Round-by-round notes on a minibinder for the ribosomal subunit interface protein

The target was the ribosomal subunit interface protein from Sinobacterium.

Target sequence: MQKQLQLVFNHVESSDGLKELAATLLEKIESLNSDITSCHIVFAAEPNHQFSVTIEMQAMHNAFESTATDADAYSALRQAFKKLNRILQDHSGKLRASRYDSEQPVVEEPYDTDQEEAVA

Starting binder: SEEERLLREVARAIREARRRDPRYRIVYFGFVKFPDGRMVSFSIDPEGRLEPEGGPTPEEFREALRRHARSLRRLLRRVRRYLRRLRRR

Computed backbone of the complex, before any changes:
Amino acid sequence: MQKQLQLVFNHVESSDGLKELAATLLEKIESLNSDITSCHIVFAAEPNHQFSVTIEMQAMHNAFESTATDADAYSALRQAFKKLNRILQDHSGKLRASRYDSEQPVVEEPYDTDQEEAVA
Amino acid sequence: SEEERLLREVARAIREARRRDPRYRIVYFGFVKFPDGRMVSFSIDPEGRLEPEGGPTPEEFREALRRHARSLRRLLRRVRRYLRRLRRR
Repeated sequence: MQKQLQLVFNHVESSDGLKELAATLLEKIESLNSDITSCHIVFAAEPNHQFSVTIEMQAMHNAFESTATDADAYSALRQAFKKLNRILQDHSGKLRASRYDSEQPVVEEPYDTDQEEAVA
Repeated sequence: SEEERLLREVARAIREARRRDPRYRIVYFGFVKFPDGRMVSFSIDPEGRLEPEGGPTPEEFREALRRHARSLRRLLRRVRRYLRRLRRR
């Protein structure tokens, strides 16, 4: 029983299972997004046998957050990561449009020293 | 240091919340990826104990704490908000 497995406690066991899943989901989200530098995850037991999961991730020089709640802690974790991945994908699209690739018609930078060091 | 003080405050708040409501349970996991590909992690268990993992040097651990300082402050606020609800009962 998945819920019981996550609650079967040695104080460490349920957190180990959630930690392993979190590591797996983090690896997957890293393969789909760039420059994830840190991640923190909070699992909290709530009243009424609910679990909440909050993920804050630093990626692409920004911080992103998602939250989900479910009676099954593993489900809440998956939901939170799914939301986070969508947020990261949306942000990644903005970065590509403005910077990473393609011919960004950069109108911002060269206004200062557009030709200062062409010397040899 | 400031990061150490913050950790103590978080751990204390978690312990107090659990003392007042034994069903209160929170687990925090933090991960930092270093340029060489190493992952350094730490966790705070429901007893408020901090456990670093991955064998970080003191400098690596301090860097991990610094990167998570903002999230730790948010966690502290969340736990303190919960403590206020318990008082209203």

Every structure and every binding effect in these notes was computed from predicted structures; none was measured.

Round 1 combined I26E/F29E, two mutations in the binder's first strand. The starting design, which was the template here, had no pose that could be trusted, so what I26 and F29 touched was unknown. If I26E/F29E was introduced into the binder, binding to the target was predicted to weaken. The new pose was no more reliable, so no contact explains the drop. Swapping two greasy side chains for two negative charges probably cost the strand some of its hydrophobic character.

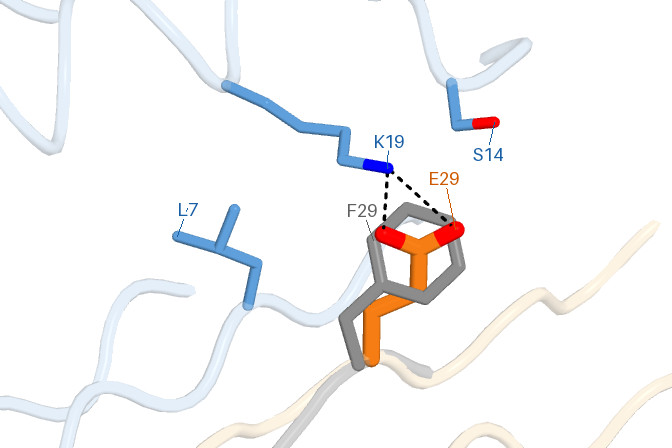
Close-up of F29E near target residues L7, S14 and K19, with the old side chain gray, the new one orange and the target's residues blue, the old binder laid onto the new pose. Throughout, dashed lines are the polar contacts of just the one model drawn; only those that persist from model to model count as bonds in the text.

Round 2 went back to the same template and tried F31N/L75M. F31 sits in strand 1 and L75 in the second helix; neither had a contact that could be read with confidence. For the F31N/L75M variant, predicted affinity for the target fell relative to the template. Again there was no dependable pose. F31N replaced an aromatic ring with a small polar group, while L75M kept a hydrophobic side chain, but the two were not separated, so the loss can't be assigned to either.

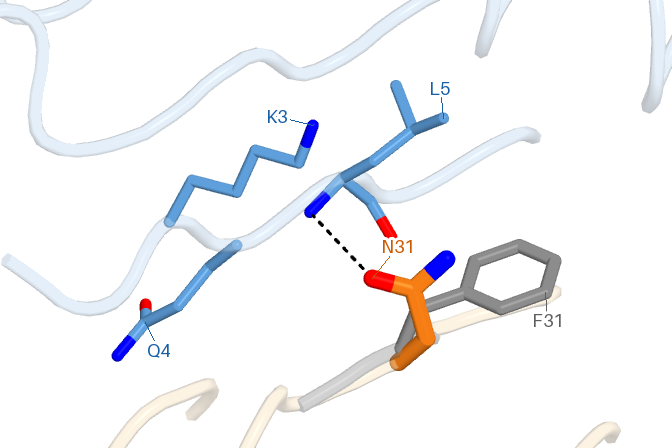
Close-up of F31N with target residues K3, Q4 and L5, the old binder laid onto the new pose.

Round 3 tested F29E alone, still on the starting design, with the contacts of F29 still unknown. Variant F29E, predicted target affinity versus the template: lower. The pose stayed uncertain. Since this mutation stood by itself, the loss does belong to it, and a negative charge in place of a large hydrophobic ring is the likely reason.

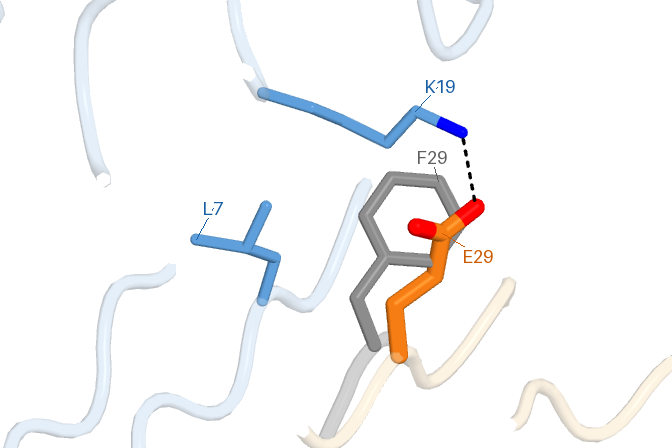
Close-up of F29E with target residues L7 and K19, the old binder laid onto the new pose.

Round 4 was I26L, a swap between two hydrophobic side chains of equal size but different branching, at a strand 1 position whose contacts were not yet known. I26L on the target: probable impairment. No trustworthy pose came with it, so the contacts leave the result unexplained.

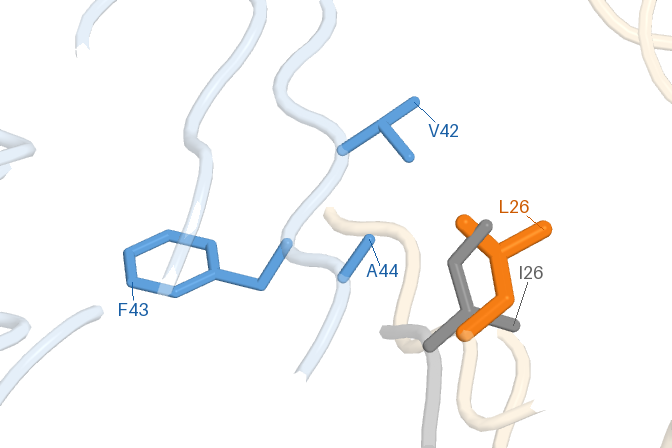
Close-up of I26L with target residues V42, F43 and A44.

Round 5 paired R25Y, in strand 1, with P52V, in strand 3. Neither old residue had a contact that could be relied on. With R25Y/P52V in place, the binder was predicted to outbind the template by a wide margin, and both mutations were carried forward. This time the pose was clear enough to read. Y25 paired with the target's A45, backbone to backbone, and its side chain lay against the same alanine; V52 made no lasting contact with the target. An uncharged aromatic ring probably suits A45 better than arginine's charge did, though the pair was never split.

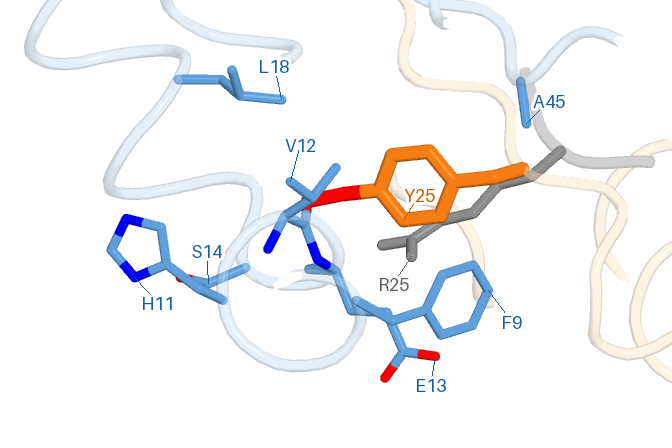
Close-up of R25Y with target residues F9, H11, V12, E13, S14, L18 and A45.

Round 6 tried Y25Q/P46A on the new template. Y25 held A45 through its backbone and its ring, while P46, in a loop, only grazed the target's E13. If Y25Q/P46A was introduced, binding was predicted to weaken. Q25 kept the backbone hydrogen bond to A45 but lost the side-chain packing, and A46 touched nothing steadily. The pose also shifted, and the binder's R78 lost its salt bridge with the target's E46. The loss of the ring and of that ion pair may both have contributed; the round can't weigh them.

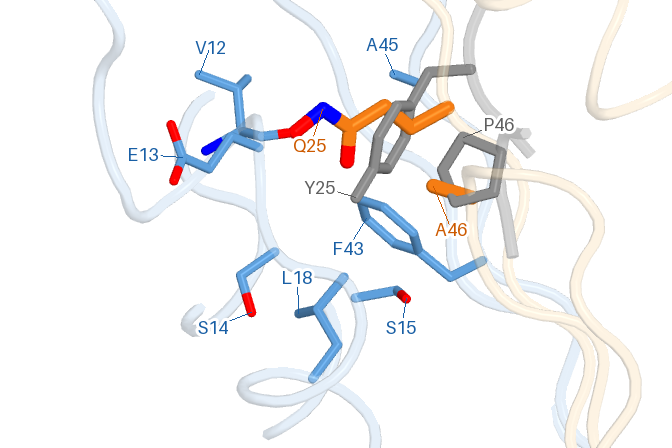
Close-up of Y25Q/P46A with target residues V12, E13, S14, S15, L18, F43 and A45.

Round 7 was S43T, in strand 2, where the serine made only marginal contact with the target's K19. For the S43T variant, predicted affinity relative to the template stayed level. T43 now rested against K19, presumably because of its extra methyl group, but this small gain in contact did not register in the prediction. The template kept S43.

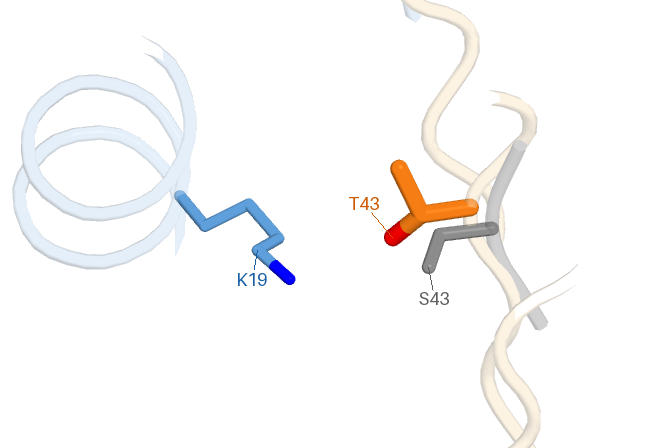
Close-up of S43T with target residue K19.

Round 8 returned to position 25 with Y25Q/Y28F. Y25 was still bonded to and packed on A45, and Y28, also in strand 1, lay against the target's H40 and V42. Variant Y25Q/Y28F, predicted target affinity versus the template: similar. Q25 kept its backbone bond to A45 and found F9 to lean on, F28 covered H40 and V42 just as the tyrosine had, and the binder's S71 gained a hydrogen bond to E56. The ring at 28 seems to do its work without the hydroxyl, with the caveat that Y25Q was changed alongside it. The template was unchanged.

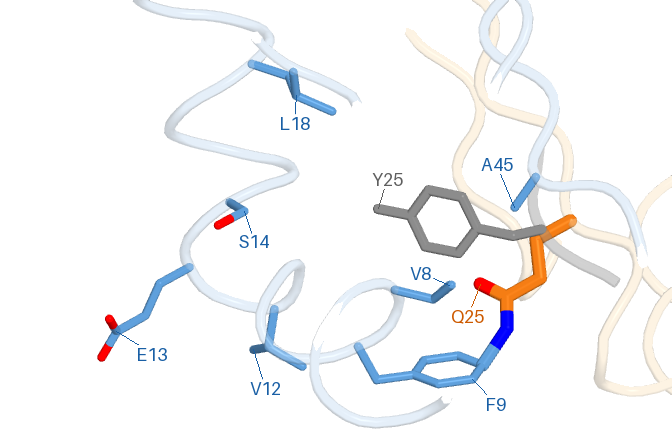
Close-up of Y25Q with target residues V8, F9, V12, E13, S14, L18 and A45.

Round 9 was a single mutation, G30A, in the middle of strand 1. G30 came only lightly near the target's C39 and H40. G30A on the target: probable improvement, and a large one, so A30 joined the template. Its own contacts hardly changed. The one gain recorded was next door, where the binder's F29 now packed on L18. Alanine is less flexible than glycine and may have steadied the strand, but the contacts alone don't account for so big an effect.

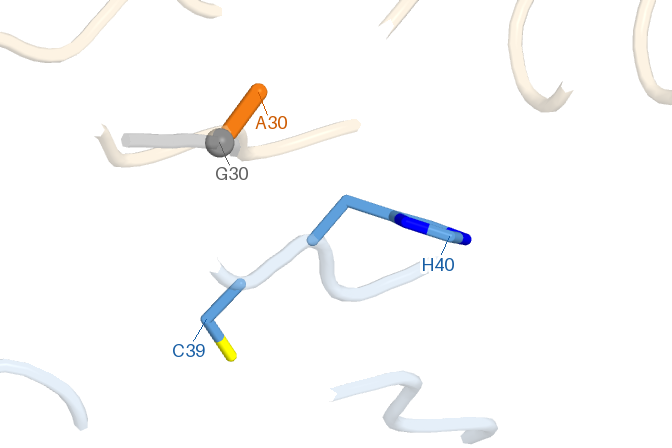
Close-up of G30A with target residues C39 and H40.

Round 10 was K33Y, at the far end of strand 1. K33 formed a salt bridge with the target's E30, packed on E30 and T37, and paired with T37 through its backbone. With K33Y in place, the binder appeared, by prediction, to match the template. Y33 replaced the salt bridge with a hydrogen bond to E30, kept the T37 pairing and also reached I36. Elsewhere, Y25 lost a side-chain hydrogen bond to the backbone of V12. The tyrosine's added contact surface probably offset the lost charge pair. K33 stayed.

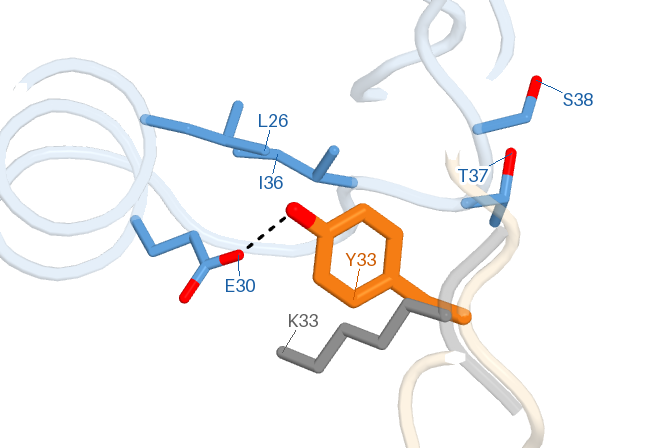
Close-up of K33Y with target residues L26, E30, I36, T37 and S38.

Round 11 joined F29I to R89Q. F29 packed on the target's S15, L18, K19 and I41 and paired with I41 through its backbone; R89, at the tail end of the chain, touched nothing steadily. If F29I/R89Q was introduced, binding was predicted to improve, by a clear step rather than a leap, and both mutations entered the template. I29 kept the backbone pairing and packed on K19 and F43. Around it, Y25 gave up V12 for F51, and F31 settled on A22 and A23. The smaller side chain may have let its neighbors sit closer. Q89 still had no contact, so F29I is the likelier cause, though not a proven one.

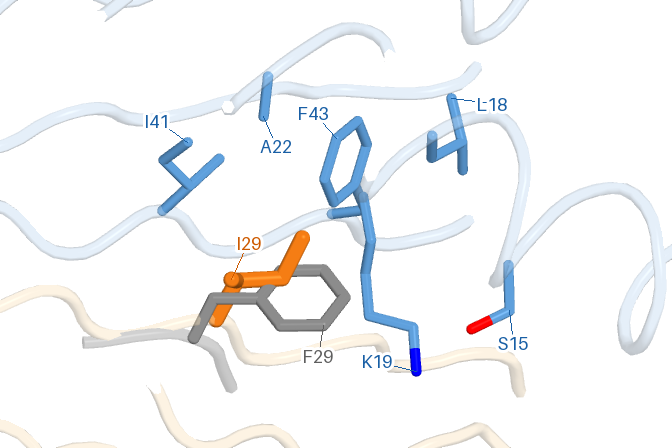
Close-up of F29I with target residues S15, L18, K19, A22, I41 and F43.

Round 12 tried Y28T/K33N. Y28 lay on H40 and V42; K33 held E30 by charge and T37 by backbone pairing and packing. For the Y28T/K33N variant, predicted affinity fell sharply relative to the template. T28 made hydrogen bonds to H40 and to the backbone of I41 but lost the ring's packing. N33 kept a hydrogen bond to E30, without the salt bridge, and added one to the backbone of I36. The pose shifted, and F31 came away from A22 and A23. New polar contacts apparently did not make up for the lost aromatic surface and charge pair, though the two mutations can't be told apart.

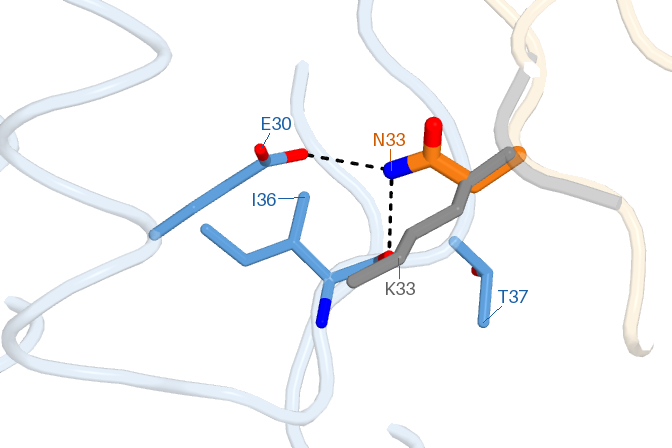
Close-up of K33N with target residues E30, I36 and T37.

Round 13 tried R18M/I29T. R18, in the first helix, had no steady contact, while I29 packed on K19 and F43 and paired with I41. Variant R18M/I29T, predicted target affinity versus the template: much lower. M18 only skimmed H11. T29 kept the backbone pairing with I41, but its side chain no longer packed on the target. F31 also left A22, and the binder's M39 left L26. Threonine is smaller and more polar than isoleucine, which probably hurt at this greasy spot, with R18M's share unknown.

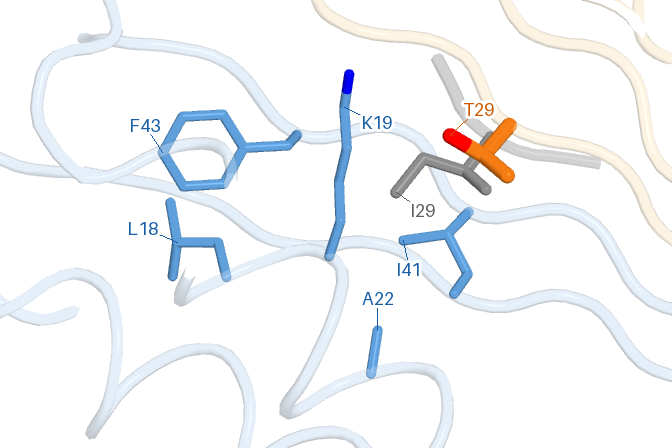
Close-up of I29T with target residues L18, K19, A22, I41 and F43.

Round 14 was R23G, in the loop just before strand 1, where R23 made slight contact with A45. R23G on the target: probable wash. G23 touched A45 just as lightly, so the long charged side chain seems to have been contributing little. R23 remained.

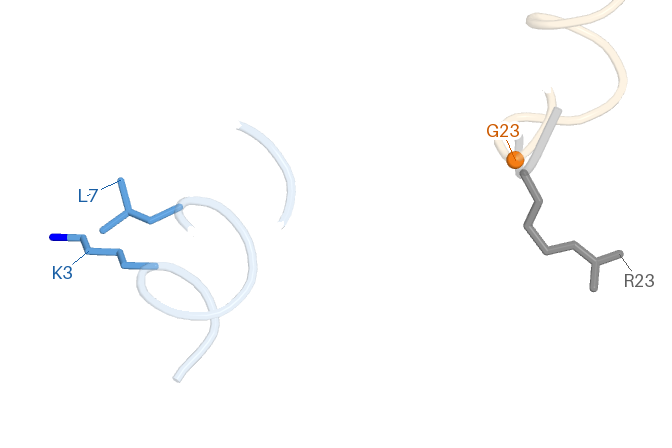
Close-up of R23G with target residues K3 and L7.

Round 15 paired E47K with E51M. E47, in a loop, had no steady contact; E51, in strand 3, formed a salt bridge with K19 but also sat near the like charge of D16. With E47K/E51M in place, the binder was predicted to match the template. K47 formed a new salt bridge with E13, while M51 kept only a faint touch on K19. One charge pair may have paid for the other. Neither mutation was kept.

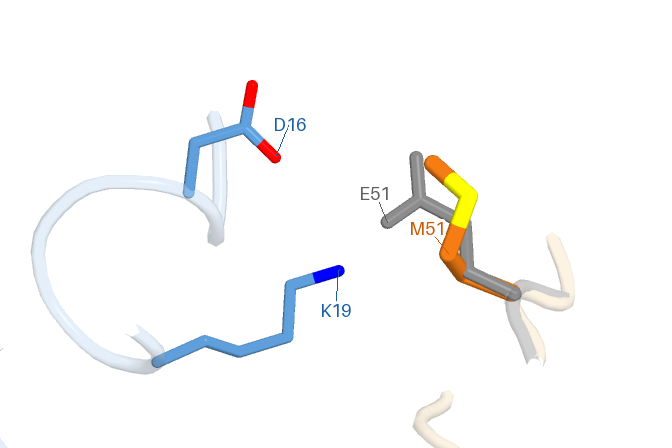
Close-up of E51M with target residues D16 and K19.

Round 16 tried E51M again, now with P22A. P22, in the loop before strand 1, had no steady contact, and E51 was placed as before, bridged to K19 and close to D16. If P22A/E51M was introduced, binding was predicted to weaken greatly. The pose could no longer be trusted, so no new contacts can be described. E51M had held level alongside E47K, which casts suspicion on P22A; losing proline's stiffness might loosen the loop, but K47 could have been masking a cost of E51M.

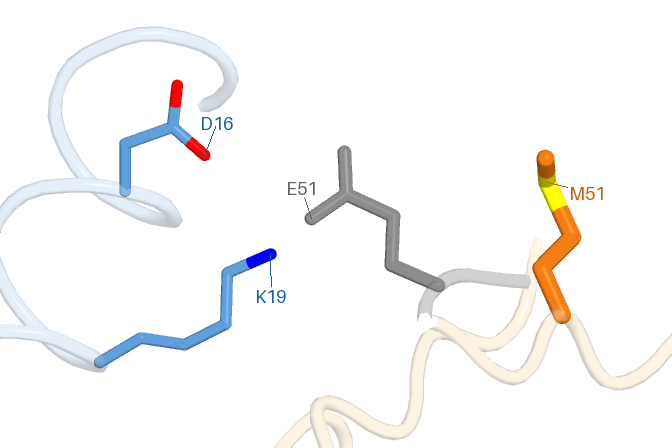
Close-up of E51M with target residues D16 and K19, the variant laid onto the earlier design's pose.

Round 17 combined I29A with E47R. I29 packed on K19 and F43 and paired with I41; E47 touched nothing steadily. For the I29A/E47R variant, predicted affinity fell far below the template's. A29 kept only the backbone pairing, and R47 found no steady partner. The pose shifted, with Y25 leaving F51, V27 leaving F43, and F31 trading A22 for I36 and S38. Alanine was probably too small to fill the space isoleucine had occupied.

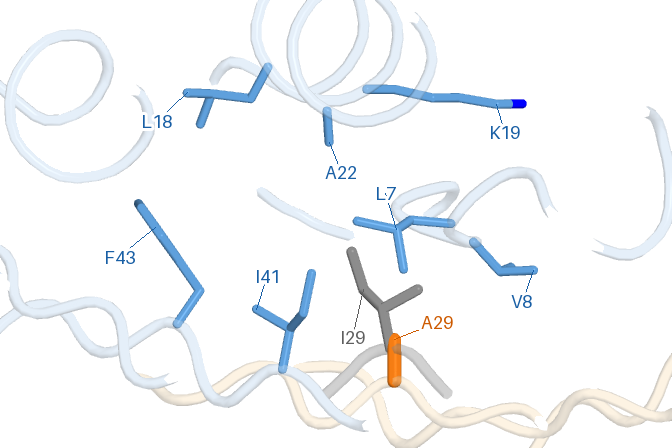
Close-up of I29A with target residues L7, V8, L18, K19, A22, I41 and F43.

The best design overall was therefore the one from round 11, carrying R25Y, P52V, G30A, F29I and R89Q. It was predicted to bind far better than the starting binder.

Final binder: SEEERLLREVARAIREARRRDPRYYIVYIAFVKFPDGRMVSFSIDPEGRLEVEGGPTPEEFREALRRHARSLRRLLRRVRRYLRRLRRQ

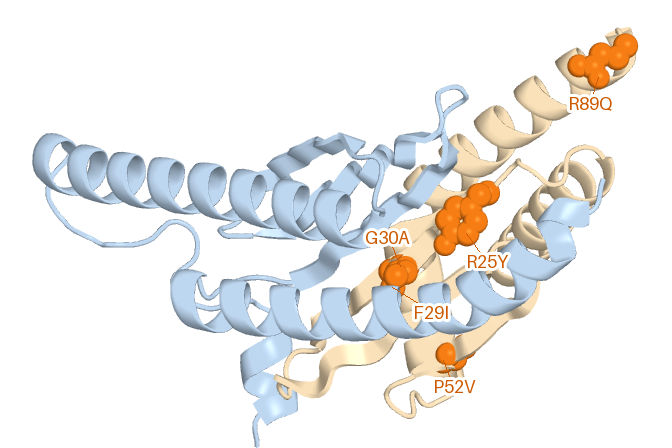
The whole final complex, target in pale blue and binder in pale orange, with the side chains that differ from the start shown as orange spheres.

What the predictions favor for this target is a binder strand that pairs, backbone to backbone, with the target strand running from T37 to A45, and that carries mostly hydrophobic side chains. Position 29 was the most telling. It wants a mid-sized greasy side chain such as isoleucine against K19 and F43; phenylalanine served less well, glutamate hurt, and threonine and alanine each came with a large loss, though both had a companion mutation. Backbone pairing with I41 survived those last two changes, so pairing alone was not enough.

Position 28 favors an aromatic ring over H40 and V42, with or without its hydroxyl. Position 25 did well with tyrosine on A45 and F51, but glutamine gave mixed results in different company. Position 30 clearly preferred alanine to glycine. F31, resting on A22, A23 and L26, looks worth keeping hydrophobic, on thinner evidence. At position 33, facing E30, either lysine or tyrosine is expected to serve; asparagine was tried only beside a damaging or possibly damaging partner. At position 51, glutamate bridges K19 but sits near D16, so it may be replaceable if another charge pair is gained.

The things to avoid are acidic, small or polar side chains at position 29, the loss of the ring at 28, and, more tentatively, changes to P22. Contact with the target is no guarantee either: S43T added some without any predicted benefit.